A nanobody against a bacterial OmpA family protein

We start with a nanobody of 122 residues, set against the helices and a strand edge of a bacterial OmpA family protein. Every effect on binding described here, like every structure, is computed rather than measured.

The target sequence is: MDGGHLIEGHTDNVGNPVSNQQLSEKRAQSVKDWLVISSNVPEGRFEVKGLGDTKPIADNQTEDGKAKNRRVEIILIPSATQ

The starting nanobody is: QVQLQESGGGLVQAGGSLRLSCAVSGSVSSIINAGWYRQAPGKQREFVASINFNGNTNYRDSVKGRFTISRDNAKNTVYLQMNSLKPEDTAVYYCNAFVILSGNSLIFYEYWGQGTQVTVSS

Modelled complex:
């Protein structure tokens, strides 16, 4: 299995950007830790990034939108050629 | 939709005990991390306790030895046993959970409950 997993952490827009960046990275690391234990994917197949509040997927002006932005995403990077 | 519902709050005399429950409902596959926070009037919300997927716990120093967080995975419920309560523990208690939804293994979400009032009289 040559593919990889990018784990990206995200926050809503509450708080300051530096704290949100750090929080999002810690959340992504927690997901990595859980995946290593709950799957048979080696730790080295995961890359962790915190993106803070810079990549919203919903409206940060509503509570429902903020809730959707408070997330960690796993992005599968297929092994096309190596 | 995932909802977190706290219960078990109320009025109690100093030295007493309460057990808070946080029921996680909806299409949840797993709870990665869950915790309790509290907010007294005019103060910032503060961390109380957390429990992760492997059972490891963390506590705010001022509650260590008096409060115990636990979880029942079969019921998707998180508990906070609060013993030796003090007037300083008076606050609205909120649970949160960082979860993965059923049928979607690629996105993890953080949810919060609405809060339950705990009042400790002297």
């Amino acid at each position: 299995m040559d593919g990889g997993h990018l784990i990206e952490g995200h926050t809503d827009n509450v708080g300051n950007p530096v704290s949100n960046q750090q929080l999002s990275e810690k959340r992504a690391q927690s997901v990595k830790d859980w995946l290593v234990i709950s799957s048979n994917v080696p730790e080295g197949r995961f890359e962790v990034k915190g993106l803070g509040d810079t990549k919203p997927i919903a409206d940060n002006q509503t509570e429902d939108g903020k809730a959707k932005n408070r997330r960690v995403e796993i992005i599968l990077i297929p092994s096309a050629t190596q | 939709q995932v909802q977190l519902q706290e219960s078990g709050g109320g009025l109690v005399q100093a030295g007493g005990s309460l057990r808070l429950s946080c029921a996680v409902s909806g299409s949840v596959s797993s709870i990665i991390n869950a915790g309790w926070y509290r907010q007294a009037p005019g103060k910032q919300r503060e961390f109380v306790a957390s429990i992760n997927f492997n059972g490891n716990t963390n506590y705010r120093d001022s509650v260590k030895g008096r409060f115990t967080i636990s979880r029942d995975n079969a019921k998707n419920t998180v508990y906070l046993q609060m013993n030796s309560l003090k007037p300083e523990d008076t606050a609205v208690y909120y649970c949160n959970a960082f979860v993965i939804l059923s049928g979607n293994s690629l996105i993890f979400y953080e949810y919060w409950g609405q809060g339950t009032q705990v009042t400790v009289s002297s």

Numbering runs sequentially along each chain. The nanobody's CDR3 lies along the target's strand, with backbone hydrogen bonds from Leu106, Phe108 and Glu110 to target Ile74, Val72 and Arg70, respectively. Ile32 of CDR1 and Phe53 of CDR2 meet a target helix around Trp34. Each trial edits the nanobody and is compared with the incumbent, the best design so far.

Trial 1 combines I32Q and E110L. Ile32 rests against target Trp34, and Glu110 forms a salt bridge with target Arg27. Predicted affinity decreases sharply, and no reliable pose emerges. Losing either the nonpolar contact or the charge pair could be responsible.

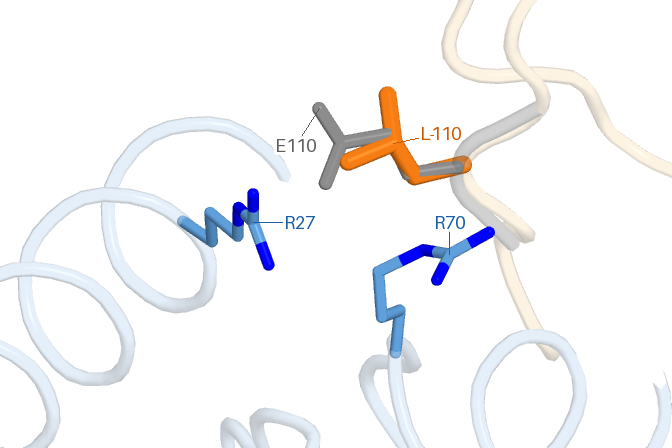
E110L overlaid on the earlier pose near target Arg27 and Arg70, with the old side chain gray, the new one orange and target residues blue. Dashes in these pictures mark polar contacts in a single prediction; the text counts only contacts that most of the models share.

Trial 2 pairs I32R, again beside target Trp34, with F53L, whose original ring lies across target Asp33, Trp34 and Ile37. The pair is predicted to be damaging, and the binder's placement becomes uncertain. Leucine may cover too little helix, or arginine may suit a nonpolar spot poorly.

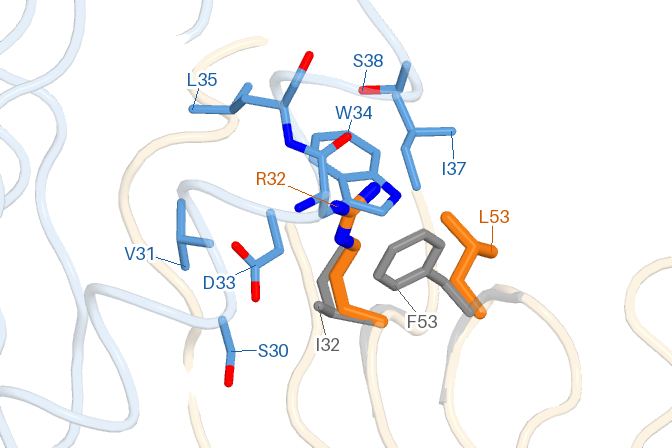
F53L and I32R overlaid on the earlier pose, near target Asp33, Trp34 and Ile37.

In trial 3 we have F108V and Y109E. Phe108 sits among target Val31, Trp34, Val72 and Ile74, while Tyr109 leans on target Lys68 and Arg71. Predicted affinity decreases, with no dependable pose. Valine probably underfills the hydrophobic patch, though Tyr109 is lost at the same time.

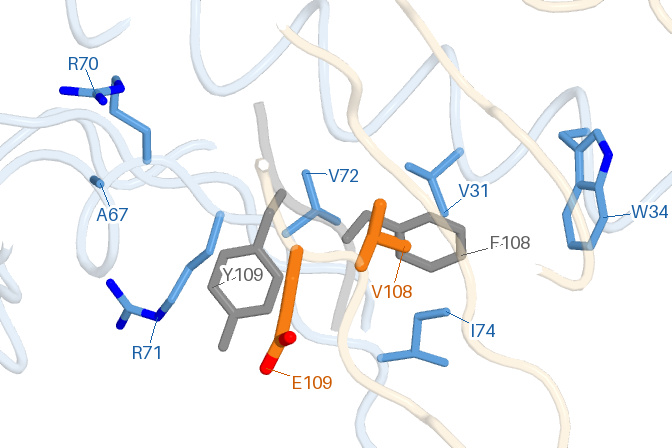
F108V and Y109E with target Val31, Trp34, Arg71, Val72 and Ile74.

Trial 4 makes F53I, at the ring on the target helix, and I107R, at a residue that only grazes target Arg71, Val72 and Glu73. Together they are predicted to be deleterious. The pose is unresolved, so we cannot tell whether the missing ring or the added charge matters more.

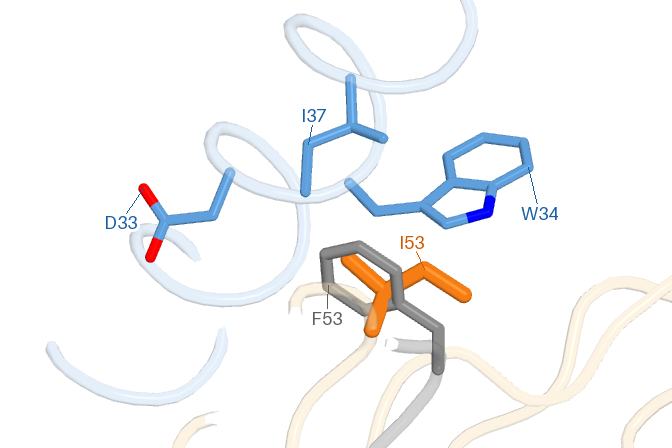
F53I with target Asp33, Trp34 and Ile37.

Trial 5 introduces I32Y and F98Y. Ile32 touches target Trp34, and Phe98 touches target Val31 and Val72. This is predicted to be severely damaging, and the complex has no trustworthy arrangement. Both edits add bulk and a hydroxyl, perhaps where there is little room.

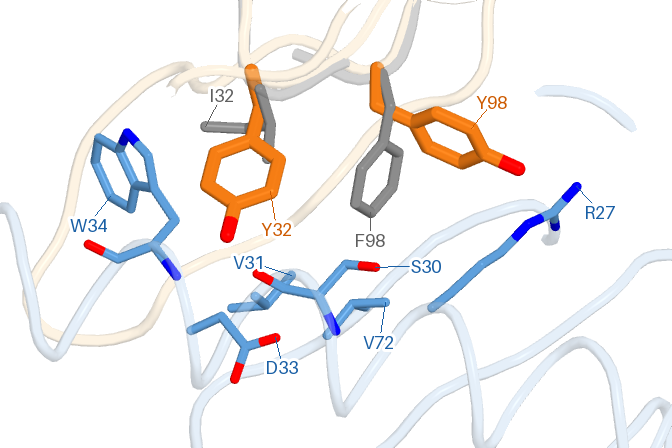
F98Y and I32Y overlaid on the earlier pose, near target Arg27, Val31, Trp34 and Val72.

Trial 6 is F53M alone, replacing the ring over target Asp33, Trp34 and Ile37. Predicted affinity decreases steeply, and no clear pose remains. Methionine is hydrophobic too, so this site seems to need the flat, rigid face of a ring.

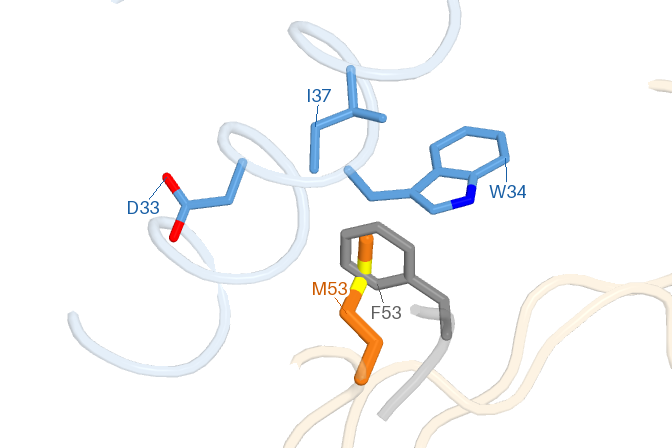
F53M beside target Asp33, Trp34 and Ile37.

Trial 7 brings I100W and F108W. Ile100 just brushes target Trp34, and Phe108 occupies the hydrophobic patch between helix and strand. The pair is predicted to be neutral, and the incumbent stays. Trp100 now lies against target Trp34, while Trp108 keeps the old contacts and reaches target Leu35. Among the shifts elsewhere, binder Leu106 leaves target Leu76. Larger rings apparently fit here without a net gain.

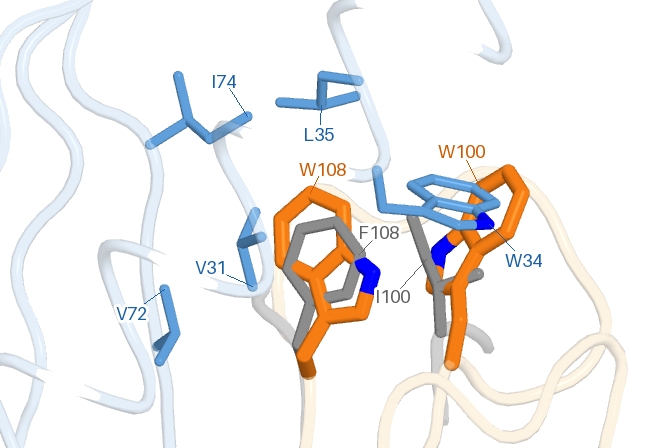
F108W and I100W with target Val31, Trp34, Leu35, Val72 and Ile74.

Trial 8 makes the single edit F108N, at the ring touching target Val31, Trp34, Val72 and Ile74. It is predicted to be deleterious, leaving the pose in doubt. A small polar amide is probably a poor partner for these nonpolar side chains.

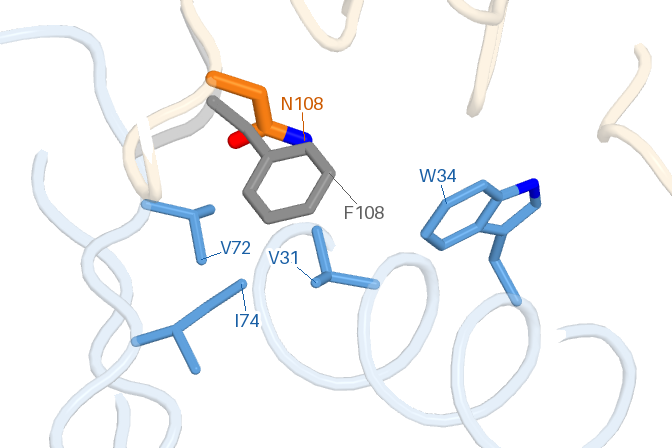
F108N among target Val31, Trp34, Val72 and Ile74.

In trial 9, F53R replaces the ring on the target helix, and E110S replaces the partner of target Arg27. A large decrease in predicted affinity follows, without a credible pose. The ring's loss could suffice, given F53M, and the missing charge may add to it.

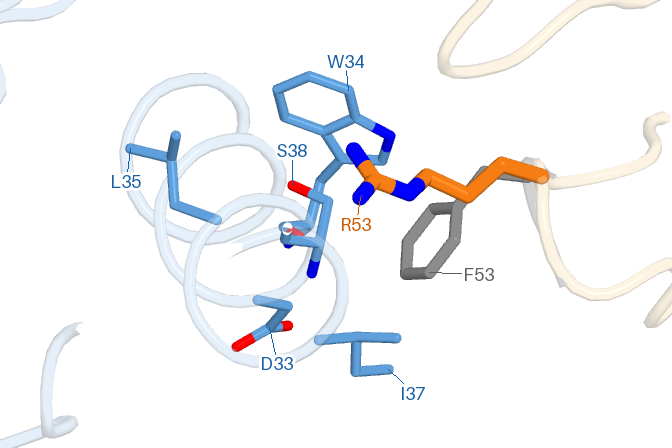
F53R overlaid on the earlier pose, near target Asp33, Trp34 and Ile37.

Trial 10 joins F98Y, beside target Val31 and Val72, with I107W, at the light contact with the target strand. The combination is predicted to be strongly deleterious, and the binder finds no settled position. Tyr98 is shared with trial 5, which casts suspicion on it without isolating it.

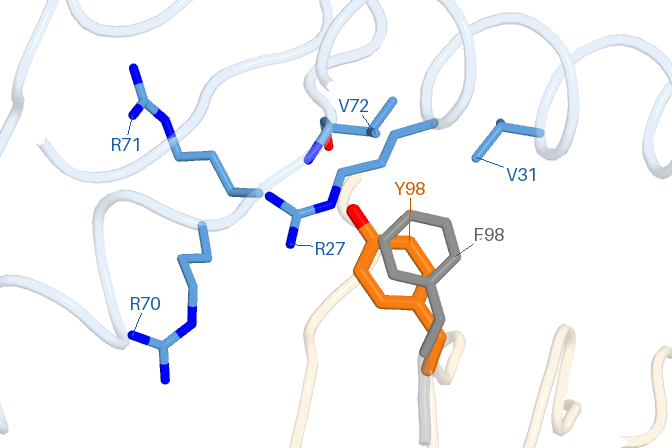
F98Y with target Arg27, Val31 and Val72.

Trial 11 makes N58E and E110D. Asn58 in CDR2 has no steady target contact, and Glu110 pairs with target Arg27. The edits are predicted to be advantageous, and this design becomes the incumbent. Glu58 forms a salt bridge with target Lys26. Asp110 keeps the bridge to Arg27 and engages target Arg70 more closely. Elsewhere, binder Asn96 hydrogen-bonds to Arg27, Trp112 meets Arg70 and Ile32 reaches target Ser30, while Tyr109 leaves target Lys68. Both acids plausibly suit this basic surface, but we cannot divide the credit.

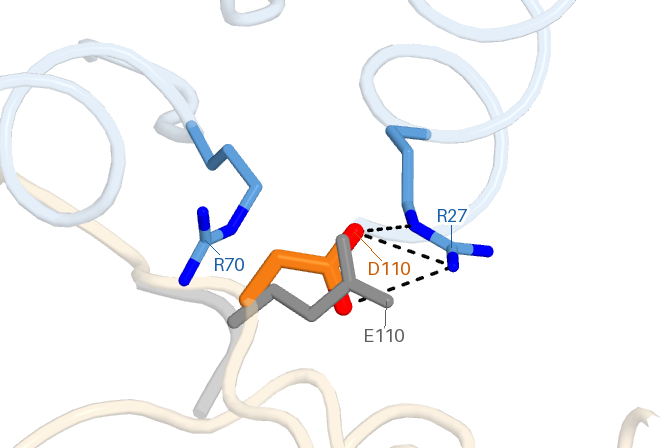
E110D with target Arg27 and Arg70.

Trial 12 applies F98L to that design, where Phe98 touches target Arg27, Val31 and Val72. Predicted affinity increases, so Leu98 is carried forward. It retains only the contact with Arg27, and the contacts alone do not explain the gain. Relief of crowding is one possibility, consistent with the tyrosine variants.

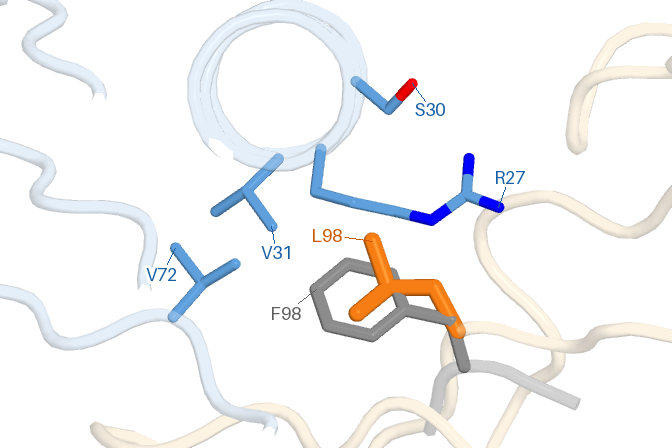
F98L with target Arg27, Ser30, Val31 and Val72.

Trial 13 tries N52F and Y109Q. Asn52 skims target Ser30 and Asp33, and Tyr109 rests on target Arg71. The pair is predicted to be damaging. Phe52 reaches target Lys26, but Gln109 makes only glancing contact around Arg71. The tyrosine's broad face may be missed, or the new ring may disturb the Lys26 site.

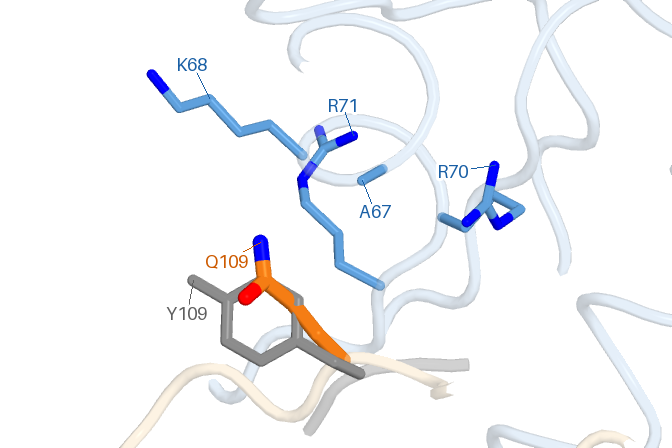
Y109Q with target Ala67, Lys68, Arg70 and Arg71.

Trial 14 makes N54R and I100L, at positions with no steady target contact in the incumbent. This is predicted to be beneficial, and both edits enter the new incumbent. Arg54 lies against target Ile37, and Leu100 against target Trp34. Binder Ile107 settles onto target Arg71 and Glu73, and Tyr109 regains Lys68, although Phe108 loses its packing with Val72. Wider coverage of the helix may explain the gain, but neither edit is tested alone.

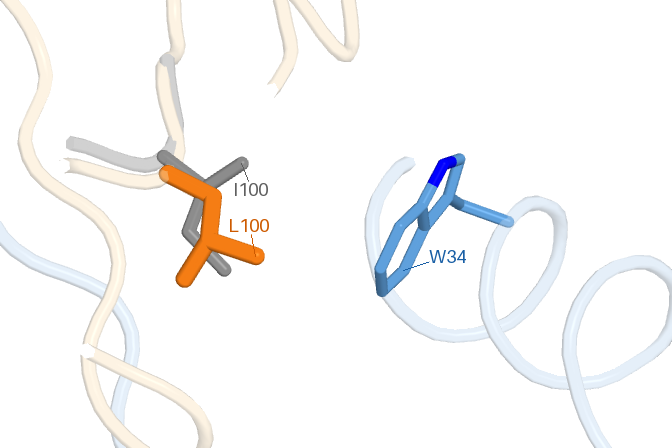
I100L beside target Trp34.

Trial 15 combines S30T and D110Y. The binder's Ser30 touches target Trp34, and Asp110 engages target Arg27 and Arg70. Predicted affinity decreases substantially. Thr30 keeps its contact, while Tyr110 hydrogen-bonds to the backbone of target His10 and touches Thr11, Arg27, Arg70 and Arg71. The salt bridge disappears, however, as do a hydrogen bond from binder Tyr37 to Arg27 and the packing of Ile107. Extra surface seems a poor substitute for the charge.

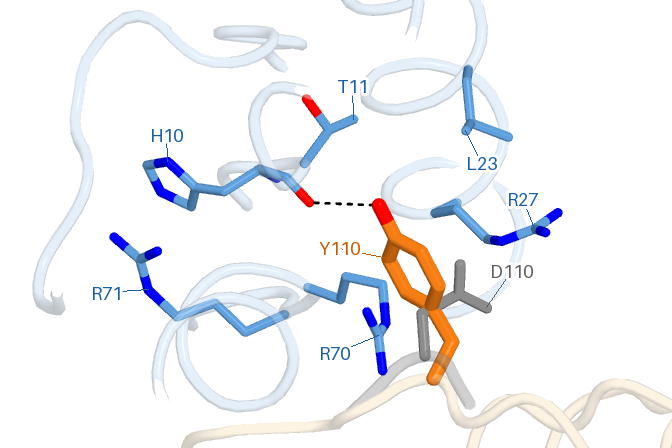
D110Y with target His10, Thr11, Arg27, Arg70 and Arg71.

Trial 16 pairs L98Y, next to target Arg27, with F108W, at the ring touching target Val31, Trp34 and Ile74. The result is predicted to be highly damaging, with no convincing pose. Trp108 was part of a tolerated pair in trial 7, so Tyr98 is the likelier cause, though the two large rings might also crowd each other.

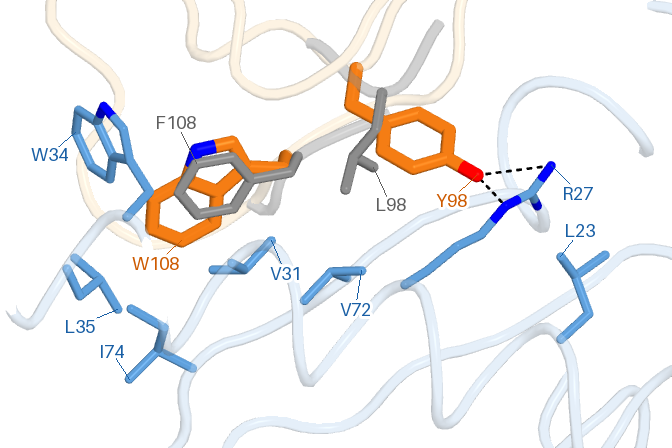
F108W and L98Y with target Arg27, Val31, Trp34, Val72 and Ile74.

Trial 17 makes I32D and D110G. Ile32 contacts target Ser30 and Trp34, and Asp110 pairs with target Arg27. The predicted effect is strongly deleterious. Asp32 hydrogen-bonds to target Ser30 but leaves Trp34. Gly110 keeps the backbone bonds to Arg70, yet Arg27 loses its salt bridge and its hydrogen bonds with binder Tyr37 and Asn96. Both sites may contribute to the loss.

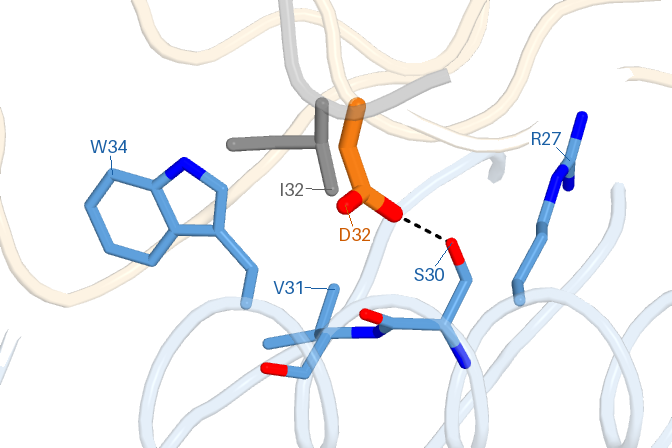
I32D with target Arg27, Ser30, Val31 and Trp34.

Trial 18 takes D110G by itself, removing the side chain that meets target Arg27 and Arg70. Predicted affinity decreases. The backbone bonds survive, but the same links to Arg27 vanish, and new hydrogen bonds from binder Asn33 to target Ser30 and binder Gln44 to target Asn16 do not compensate. The carboxylate probably holds Arg27 in place for its other partners. The loss is smaller than in trial 17, suggesting that I32D carries its own cost.

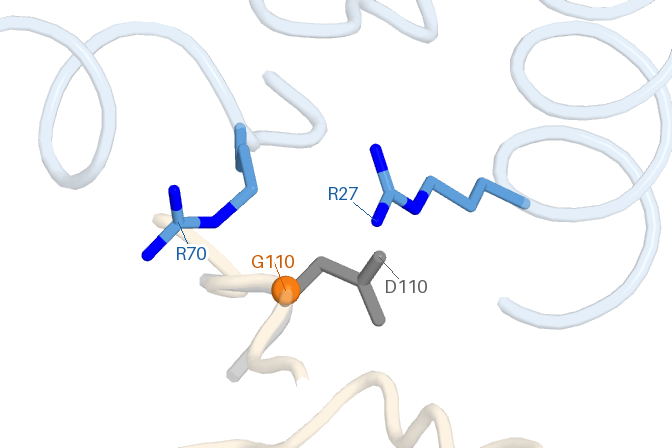
D110G with target Arg27 and Arg70.

The best design overall is the one from trial 14, carrying N54R, N58E, F98L, I100L and E110D. Its modelled interface is confident, and its predicted affinity is far higher than that of the start.

Its sequence is: QVQLQESGGGLVQAGGSLRLSCAVSGSVSSIINAGWYRQAPGKQREFVASINFRGNTEYRDSVKGRFTISRDNAKNTVYLQMNSLKPEDTAVYYCNALVLLSGNSLIFYDYWGQGTQVTVSS

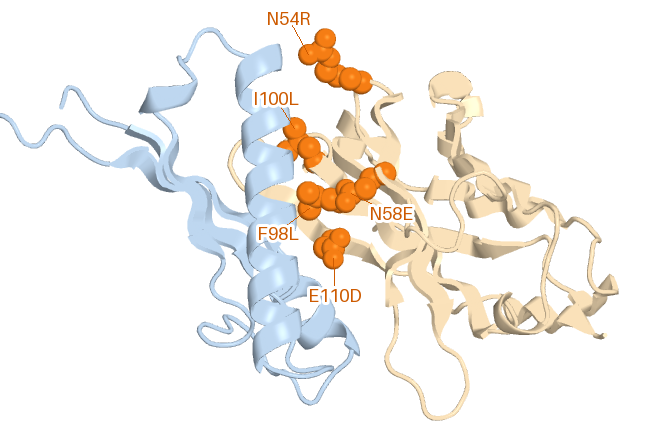
The whole final complex, with the target pale blue, the binder pale orange and side chains that differ from the start as orange spheres.

So what does this target want? The predictions favor a CDR3 that pairs backbone to backbone with target Arg70, Val72 and Ile74, and places a large aromatic at binder position 108 between strand and helix. Around target Trp34, they favor phenylalanine at binder position 53 and isoleucine at 32. For target Arg27, they favor an acid at binder position 110, supported by Tyr37 and Asn96, with a compact leucine at 98. Glu58 facing target Lys26, Arg54 on Ile37, Leu100 on Trp34 and Tyr109 on Arg71 also belong to the favored design, though their evidence comes only from paired edits.

The predictions argue against giving up the ring at binder position 53, putting a small or polar residue at 108, placing tyrosine at 98, putting a charge at 32, or removing the acid at 110, even in exchange for more contact.